Designing an antibody Fv against a Cryomorphaceae CAP domain-containing protein

A histidine at the end of a helix is the landmark of this site on the target, a CAP domain-containing protein from Cryomorphaceae. Acidic residues and two threonines lead up to it, and a loop containing glycine and proline runs on beyond it. All structures and binding effects here are computed, and confirming them would take experiments.

Target sequence: MTDTVVCISENEKSLADLINEYRTTHGLQPVTLSASLTEVAQLHVRDLIEKKPYDENGKCNMHSWSKGEKWSGCCYNSGDDGDCMWNKPREINSYQGDGYEIVMAQFNSQFPDKEVSALDALNSWKKSPRHNAVLLNKEIWKSTEYKAMGVGIYKGFAAVWLGEELDFQGEPNVCSN

Starting Fv: VH: QVQLTESGPGLVAPSQSLSITCTVSGFSLEDYAVHWVRQPPGKGLEWLVVIYVEGNTNYNSALKSRLSISKDNSKSQVFLKMNSLQTDDTAMYYCARYSLRFYWGQGTTLTVSS VL: DIELTQSPATLSVTPGDSVSLSCRASQSVSSFLHWYQQKSHESPRLLIKYATRLESGIPSRFSGSGSGTDFTLSINSVETEDFGMYFCQQYFGLTATFGGGTKLEIK

In silico complex, binder last:
């Protein structure tokens, strides 16, 4: 059985660092980076680019997934029960904890393959009250303790997963070269 | 351009209180936490206290009963107070911004002596 | 508070030697352990962040390893500018703490 080694780019590493900086300046515990949740975040941003499982009317928002070989399709709306989105880690790998995802999009029409910067992604979430509440454990997330964080950036999409259980698969390495 | 500057009394008698001001520039106290760290002569670093962006705090538990911290965002100042000084409180006192690492001030020396 | 114990307290070496400095935490700090260098009359300088990540501008002869409670700073082929104090620091608990330091000095 062949396992794929999860790795993070320098941009993805910067995003994790900036989120933990943001949390610690607010007196929150930093969140350990997770290989399992990073795989989920990375697969999701690729699916968002390649399959576009969302629509402009918002019936399926950016938490949606196309059907893949290892995972089911998911049309997610913030008013839904959301089990299909929340179950993606369990469908993709061995991570069993509950978790939350934040996602953003930013595209440059002249350079459509250019990655969104980690700083721009964080600043977008800081300006959104609901995303900021996820990052800083505010509102309904006040009682939540995050023990694992996954990051994914691909072209104009960035995604972060925040999980409630430790990832015993450990942290991802930085990608070679 | 990030700068932190400590201003304190220099010499204080035992049993009295310390007040040190940290004045910051190049960043906002609404965006970054500020810490106090001390270093006795020839010894290691001892973390004292932090004030976070929202005004919440955490203290070194061994010193908590003698320490307080506050800030004034509009003046870009952080204030450290320490009561019941003894000679072993003699040290260099730094304020520092934490952002993945400490960005240190230059420090101010406190000598506690009769 | 999480206590950090550094050993040895002093390490005397000749330039060109390779050395390892130990930091042990009283409870797990995950990977949130950092290493600083401090030379006389200077503020500390970050070397390694998150146990293993070399800070930009730091020579590649420095490396870090470990997680949880046991951490190591390694210097491959010590140079004369490397003499000074080395501190580990954690900020995983409710408070930041520093180790007591290891003095690296010329033999």
């Amino acid at each position: 059985m062949t396992d794929t080694v999860v790795c993070i780019s320098e941009n993805e590493k910067s995003l994790a660092d900036l989120i933990n900086e943001y949390r610690t300046t607010h007196g929150l515990q930093p969140v350990t980076l997770s290989a399992s949740l990073t795989e989920v975040a990375q697969l999701h941003v690729r699916d968002l680019i390649e399959k576009k499982p969302y629509d402009e009317n918002g019936k399926c928002n950016m938490h949606s997934w196309s059907k893949g070989e290892k995972w089911s399709g998911c049309c997610y709306n913030s008013g839904d029960d959301g089990d299909c989105m929340w179950n993606k880690p369990r469908e993709i790998n061995s991570y069993q904890g509950d978790g939350y995802e934040i996602v953003m999009a930013q595209f440059n029409s002249q350079f459509p393959d250019k990655e969104v910067s980690a700083l721009d992604a964080l600043n977008s979430w800081k300006k959104s009250p609901r995303h900021n509440a996820v990052l800083l454990n505010k509102e309904i997330w006040k009682s939540t303790e995050y023990k694992a964080m996954g990051v994914g950036i691909y072209k104009g999409f960035a995604a972060v997963w925040l999980g409630e259980e430790l990832d015993f698969q450990g942290e991802p390495n930085v990608c070679s070269n | 351009q990030v700068q932190l500057t400590e201003s304190g009394p220099g010499l204080v008698a035992p049993s009295q209180s310390l007040s040190i001001t940290c004045t910051v520039s190049g960043f906002s106290l609404e965006d970054y936490a500020v810490h106090w760290v001390r270093q006795p002569p020839g010894k290691g670093l001892e973390w004292l206290v932090v004030i976070y962006v929202e005004g919440n705090t955490n203290y070194n538990s061994a010193l908590k009963s003698r320490l307080s911290i506050s800030k004034d965002n509009s003046k870009s100042q952080v204030f450290l107070k320490m009561n019941s000084l003894q000679t072993d409180d003699t040290a260099m006192y730094y304020c520092a911004r934490y952002s993945l690492r400490f960005y240190w001030g230059q420090g101010t020396t406190l000598t506690v002596s009769s | 508070d999480i206590e950090l114990t550094q050993s040895p307290a002093t390490l005397s070496v000749t330039p060109g030697d390779s050395v390892s400095l130990s930091c042990r935490a009283s409870q797990s700090v995950s990977s949130f352990l950092h290493w600083y260098q401090q030379k006389s009359h200077e503020s500390p300088r970050l070397l390694i962040k998150y146990a293993t990540r070399l800070e930009s501008g730091i020579p590649s002869r420095f490396s870090g390893s470990g997680s949880g409670t046991d951490f190591t700073l390694s210097i491959n082929s010590v140079e004369t500018e490397d003499f000074g104090m080395y501190f580990c620091q954690q900020y995983f608990g409710l408070t930041a703490t520093f180790g007591g330091g290891t003095k690296l000095e010329i033999k």

Numbering is sequential along each chain. Antibody residues are marked heavy or light, and all others belong to the target. The parent is the best design so far.

1. Changing heavy valine 53 to isoleucine, heavy leucine 100 to phenylalanine, light serine 31 to valine and light phenylalanine 32 to valine likely disfavors complex formation strongly. In the parent, heavy Val53 hydrogen-bonds to Thr25 backbone to backbone, heavy Leu100 rests against Asp17 and Glu21, light Ser31 bonds to Glu171, and light Phe32 covers Pro30, Val31 and Thr32. The mutant cannot be placed reliably, so which contacts fail is unknown.

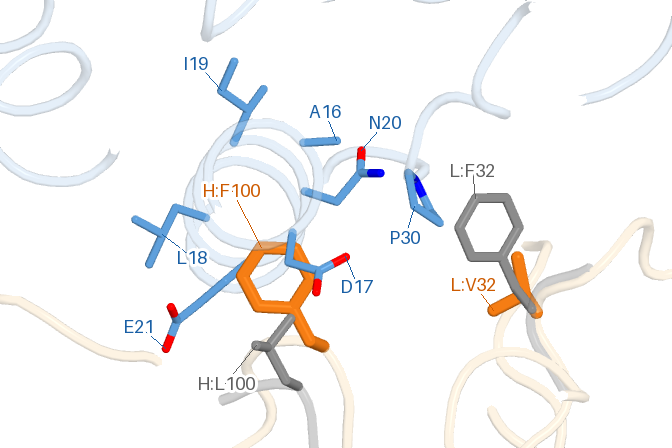
Heavy leucine 100 to phenylalanine and light phenylalanine 32 to valine, overlaid on the parent's pose near Asp17, Glu21 and Pro30, with old side chains gray, new ones orange and the target blue. Here and below, any dashes link polar atoms that lie close in one sampled model; the text follows the consensus of the predictions, so the two can differ.

2. For the mutant with heavy alanine 33 to threonine, heavy leucine 100 to isoleucine, light serine 31 to alanine and light phenylalanine 32 to leucine, predicted affinity declines sharply. No trustworthy pose emerges. The edits add bulk where heavy Ala33 meets Thr25, and remove both the hydroxyl that bonds to Glu171 and the ring over Pro30.

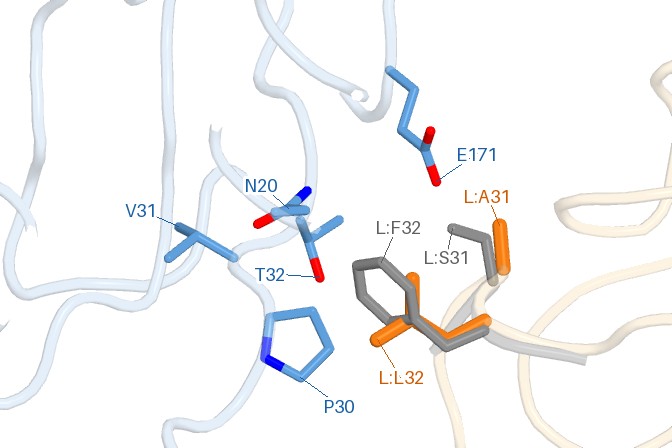
Light phenylalanine 32 to leucine and light serine 31 to alanine, overlaid on the parent's pose near Pro30, Thr32 and Glu171.

3. With heavy tyrosine 32 to arginine, heavy tyrosine 52 to asparagine and light phenylalanine 32 to leucine, modelled binding weakens greatly. Heavy Tyr32 only grazes the helix, but heavy Tyr52 lies across Thr25, His26 and Gly27. Losing that ring and the one over Pro30 plausibly costs packing, although the new pose is too uncertain to tell.

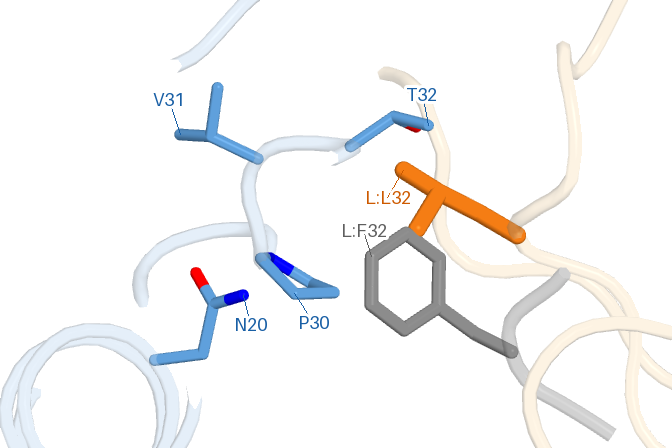
Light phenylalanine 32 to leucine beside Pro30, Val31 and Thr32.

4. Next comes heavy tyrosine 52 to phenylalanine, with heavy tyrosine 98 to leucine, heavy leucine 100 to glutamine and heavy arginine 101 to glutamine, and predicted binding is stronger than the parent's. Heavy Phe52 keeps the old ring's contacts and adds Thr24. Heavy Gln100 trades hydrophobic contact with two acids for a backbone hydrogen bond with Glu21, perhaps a better match for this polar surface. Heavy Leu98 and heavy Gln101 make no lasting contact. Although links to Lys138 and Thr32 are among those lost, all four edits carry forward.

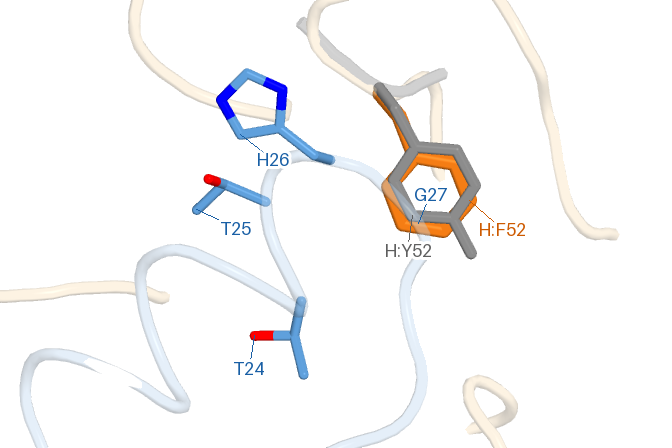
Heavy tyrosine 52 to phenylalanine beside Thr24, Thr25, His26 and Gly27.

5. The sequence containing light tyrosine 50 to aspartate and light glycine 93 to arginine is predicted to bind more tightly. Local contacts do not explain this: light Asp50 gives up packing against Asp17 and Glu21 and puts a like charge near Asp17, while light Arg93 finds no steady partner. Elsewhere, heavy Glu54 regains its salt bridge to Lys138, light Ser30 regains its bond to Thr32, and heavy Asn56 bonds to the His26 backbone. Both edits are kept.

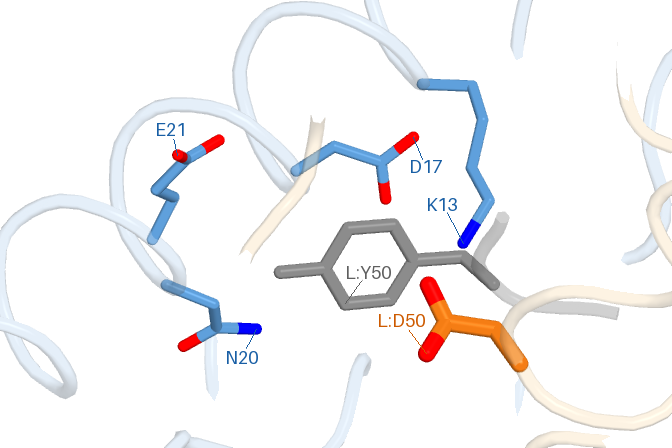
Light tyrosine 50 to aspartate near Lys13, Asp17 and Glu21.

6. Changing heavy glutamate 54 to valine, heavy serine 99 to alanine and light phenylalanine 92 to tyrosine likely disfavors complex formation. Valine cannot replace the glutamate's hydrogen bond to His26 or its salt bridge to Lys138, which seems the likeliest cost. Heavy position 99 stays peripheral, and light Tyr92 keeps Pro30 but loses Gln29.

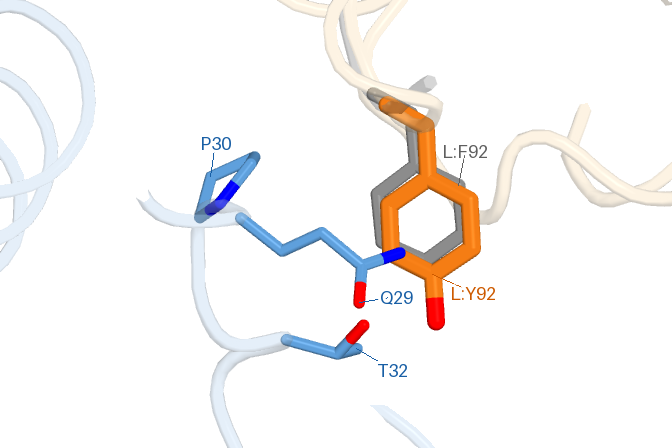
Light phenylalanine 92 to tyrosine beside Gln29, Pro30 and Thr32.

7. For the mutant with heavy phenylalanine 52 to tyrosine, heavy glutamine 100 to leucine, light aspartate 50 to tyrosine and light phenylalanine 92 to tyrosine, computed affinity declines. Heavy Tyr52 covers the same residues, but His26 loses its hydrogen bonds to heavy Glu54 and heavy Asn56. Heavy Leu100 drops the Glu21 bond, and light Tyr50 makes no stable contact. A new bond from light Tyr92 to Gln29 apparently does not compensate.

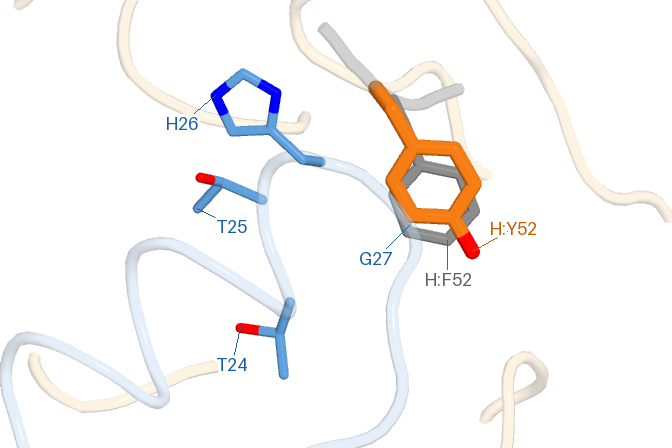
Heavy phenylalanine 52 to tyrosine beside Thr25, His26 and Gly27.

8. With heavy phenylalanine 52 to threonine, heavy glutamine 100 to serine, light arginine 53 to lysine and light phenylalanine 92 to serine, predicted binding holds about steady. The three small side chains lose contact area, while light Lys53 preserves the salt bridge to Asp17. Backbone pairing shifts, with heavy Ala33 now bonding to Thr25 and heavy Val53 to His26, which may offset the losses. The parent stays.

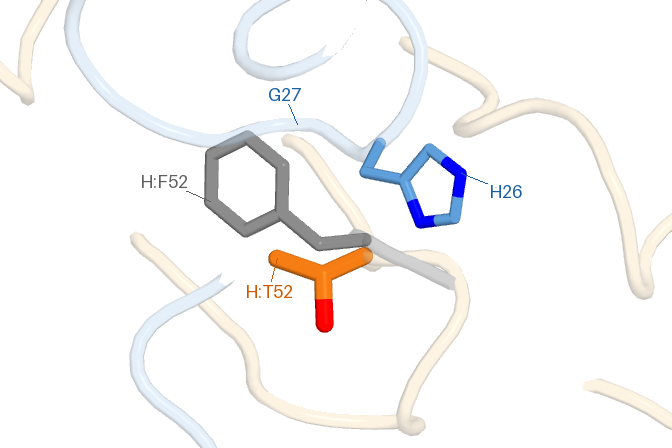
Heavy phenylalanine 52 to threonine near His26 and Gly27, with the parent overlaid on the mutant's pose.

9. The sequence containing heavy tyrosine 32 to histidine, light arginine 93 to glycine and light leucine 94 to valine is expected to bind more tightly. Neither heavy His32 nor light Gly93 holds the target, and light Val94 covers Gly27, Leu28 and Gln29 as leucine does. Light Phe92 exchanges Pro30 packing for a backbone hydrogen bond with Gln29, suggesting that the slimmer loop seats better. This becomes the parent.

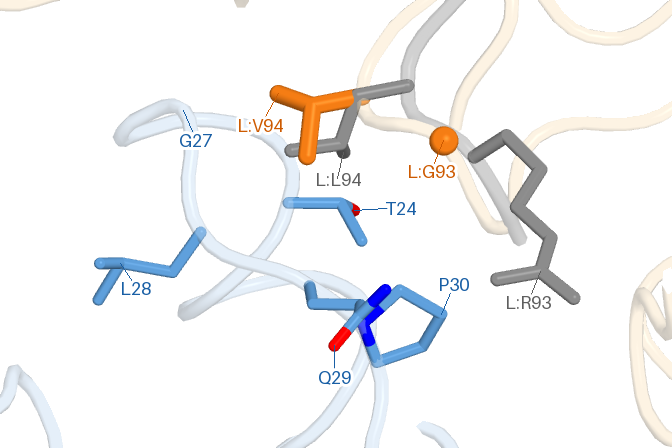
Light leucine 94 to valine and light arginine 93 to glycine near Gly27, Leu28 and Gln29.

10. Changing heavy asparagine 56 to aspartate, heavy serine 99 to alanine, light serine 30 to asparagine and light arginine 53 to lysine likely disfavors complex formation. Heavy Asp56 loses the bond to the His26 backbone, perhaps because it lacks the amide donor, and light Lys53 here fails to bridge to Asp17. Light Asn30 still bonds to Thr32, and heavy Ala99 remains marginal.

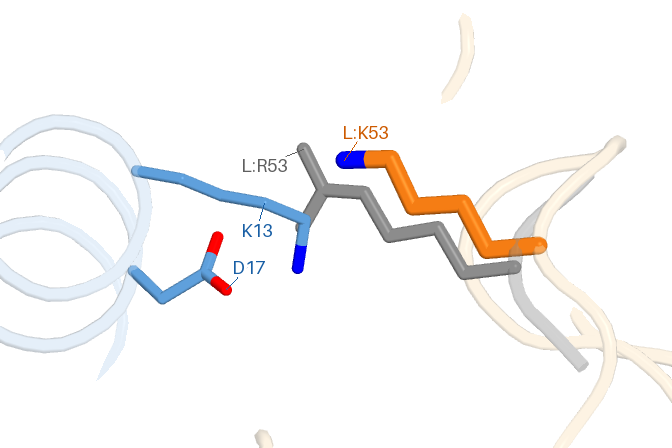
Light arginine 53 to lysine beside Lys13 and Asp17.

11. For the mutant with heavy aspartate 31 to glycine, heavy glutamate 54 to aspartate, heavy asparagine 56 to histidine and light tyrosine 91 to lysine, predicted affinity falls steeply. Heavy Asp31 only brushes Thr25, but the other edits alter both hydrogen-bond partners of His26 and remove a ring lying against Thr24 and Pro30. Without a dependable pose, the cause stays open.

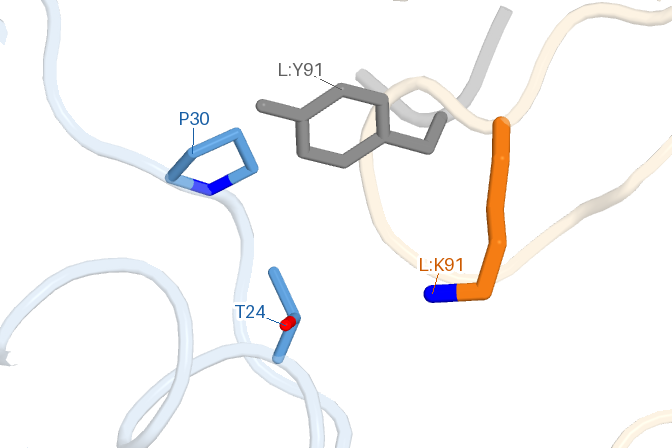
Light tyrosine 91 to lysine near Thr24 and Pro30.

12. With heavy glutamine 100 to leucine, light aspartate 50 to tyrosine and light phenylalanine 92 to tyrosine, modelled binding is roughly unchanged. Backbone bonds with Glu21 and Gln29 disappear, but so does the like charge near Asp17, and heavy Ser99 bonds to Glu21. The parent stays. Mutant 7 also has tyrosine at heavy 52, which hints that phenylalanine is preferable there, though the parents differ.

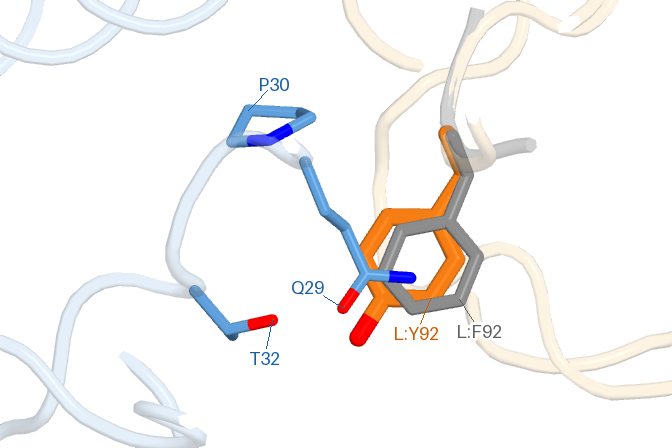
Light phenylalanine 92 to tyrosine near Gln29, Pro30 and Thr32.

13. Here the edits are heavy glutamine 100 to glutamate, light arginine 53 to lysine and light phenylalanine 92 to isoleucine, and predicted binding is far weaker than the parent's. The backbone bonds survive, but heavy Glu100 brings a probably repulsive charge toward Glu21. Light Lys53 loses the Asp17 salt bridge, and light Ile92 no longer packs against Gln29.

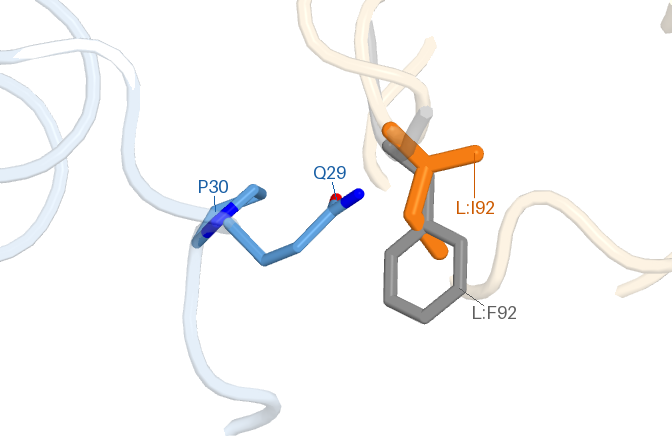
Light phenylalanine 92 to isoleucine beside Gln29 and Pro30.

14. The sequence containing light phenylalanine 32 to leucine, light phenylalanine 92 to isoleucine and light valine 94 to leucine is predicted to bind much more loosely. Light Leu32 merely skims Pro30, where the ring spans three residues, and light Ile92 again loses Gln29 packing. Light Leu94 adds Thr24, but light Tyr91 loses its packing and light Ser30 its Thr32 bond. Flat rings may fit this target loop better than branched side chains.

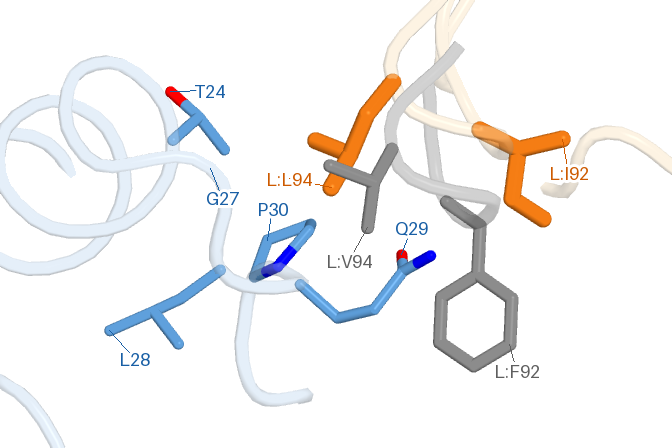
Light valine 94 to leucine and light phenylalanine 92 to isoleucine near Thr24 and Gly27 through Pro30.

15. Changing heavy phenylalanine 52 to threonine and light valine 94 to leucine likely disfavors complex formation strongly. Heavy Thr52 retains only His26, light Leu94 hardly reaches Gly27 and Leu28, and the hydrogen bonds from heavy Asn56 and light Phe92 vanish. Mutant 8 tolerates both of these residues, so their cost seems to depend on the surrounding sequence and pose.

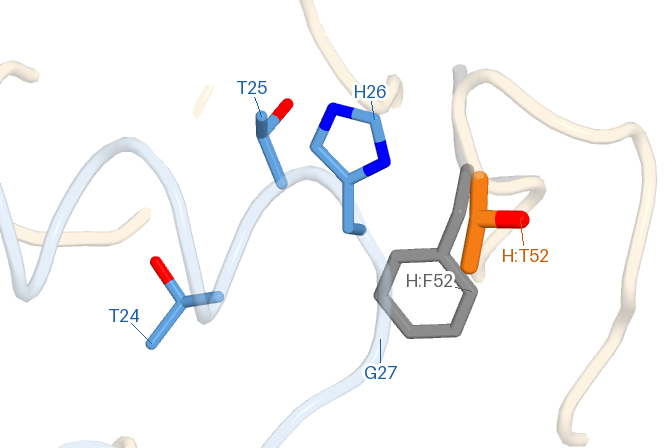
Heavy phenylalanine 52 to threonine beside Thr25, His26 and Gly27.

The best design overall is mutant 9, predicted to bind far better than the start, with a confidently modelled interface. It carries His32, Phe52, Leu98, Gln100 and Gln101 in the heavy chain, and Asp50 and Val94 in the light chain.

Final Fv: VH: QVQLTESGPGLVAPSQSLSITCTVSGFSLEDHAVHWVRQPPGKGLEWLVVIFVEGNTNYNSALKSRLSISKDNSKSQVFLKMNSLQTDDTAMYYCARLSQQFYWGQGTTLTVSS VL: DIELTQSPATLSVTPGDSVSLSCRASQSVSSFLHWYQQKSHESPRLLIKDATRLESGIPSRFSGSGSGTDFTLSINSVETEDFGMYFCQQYFGVTATFGGGTKLEIK

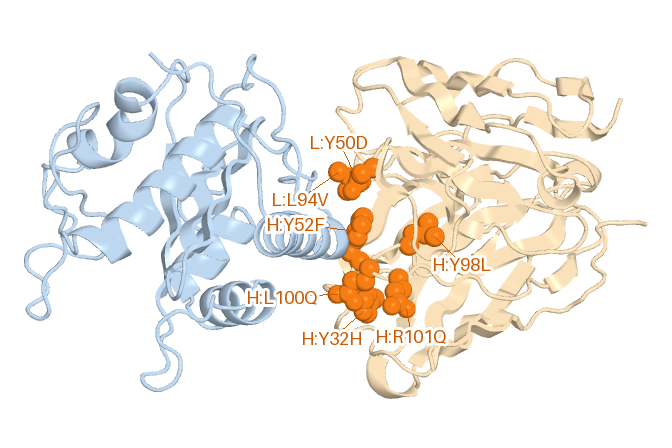
The final complex, with the target pale blue, the Fv pale orange and side chains that differ from the start as orange spheres.

So what does this target want? Since the edits come in groups, individual preferences are inferences. Around His26, the predictions favor a ring at heavy 52, backbone pairing from heavy Val53, a glutamate at heavy 54 that also reaches Lys138, and an amide at heavy 56. Along Gly27 to Thr32, they favor aromatics at light 32, 91 and 92, a compact valine at light 94, and a hydrogen-bonding side chain at light 30. On the acidic helix, they favor light Arg53 against Asp17, with light Lys49 and a neutral heavy Gln100 against Glu21.

The predictions argue against replacing light Phe32 with an aliphatic residue, putting isoleucine at light 92, placing an acid at heavy 100, or stripping His26 of its polar partners.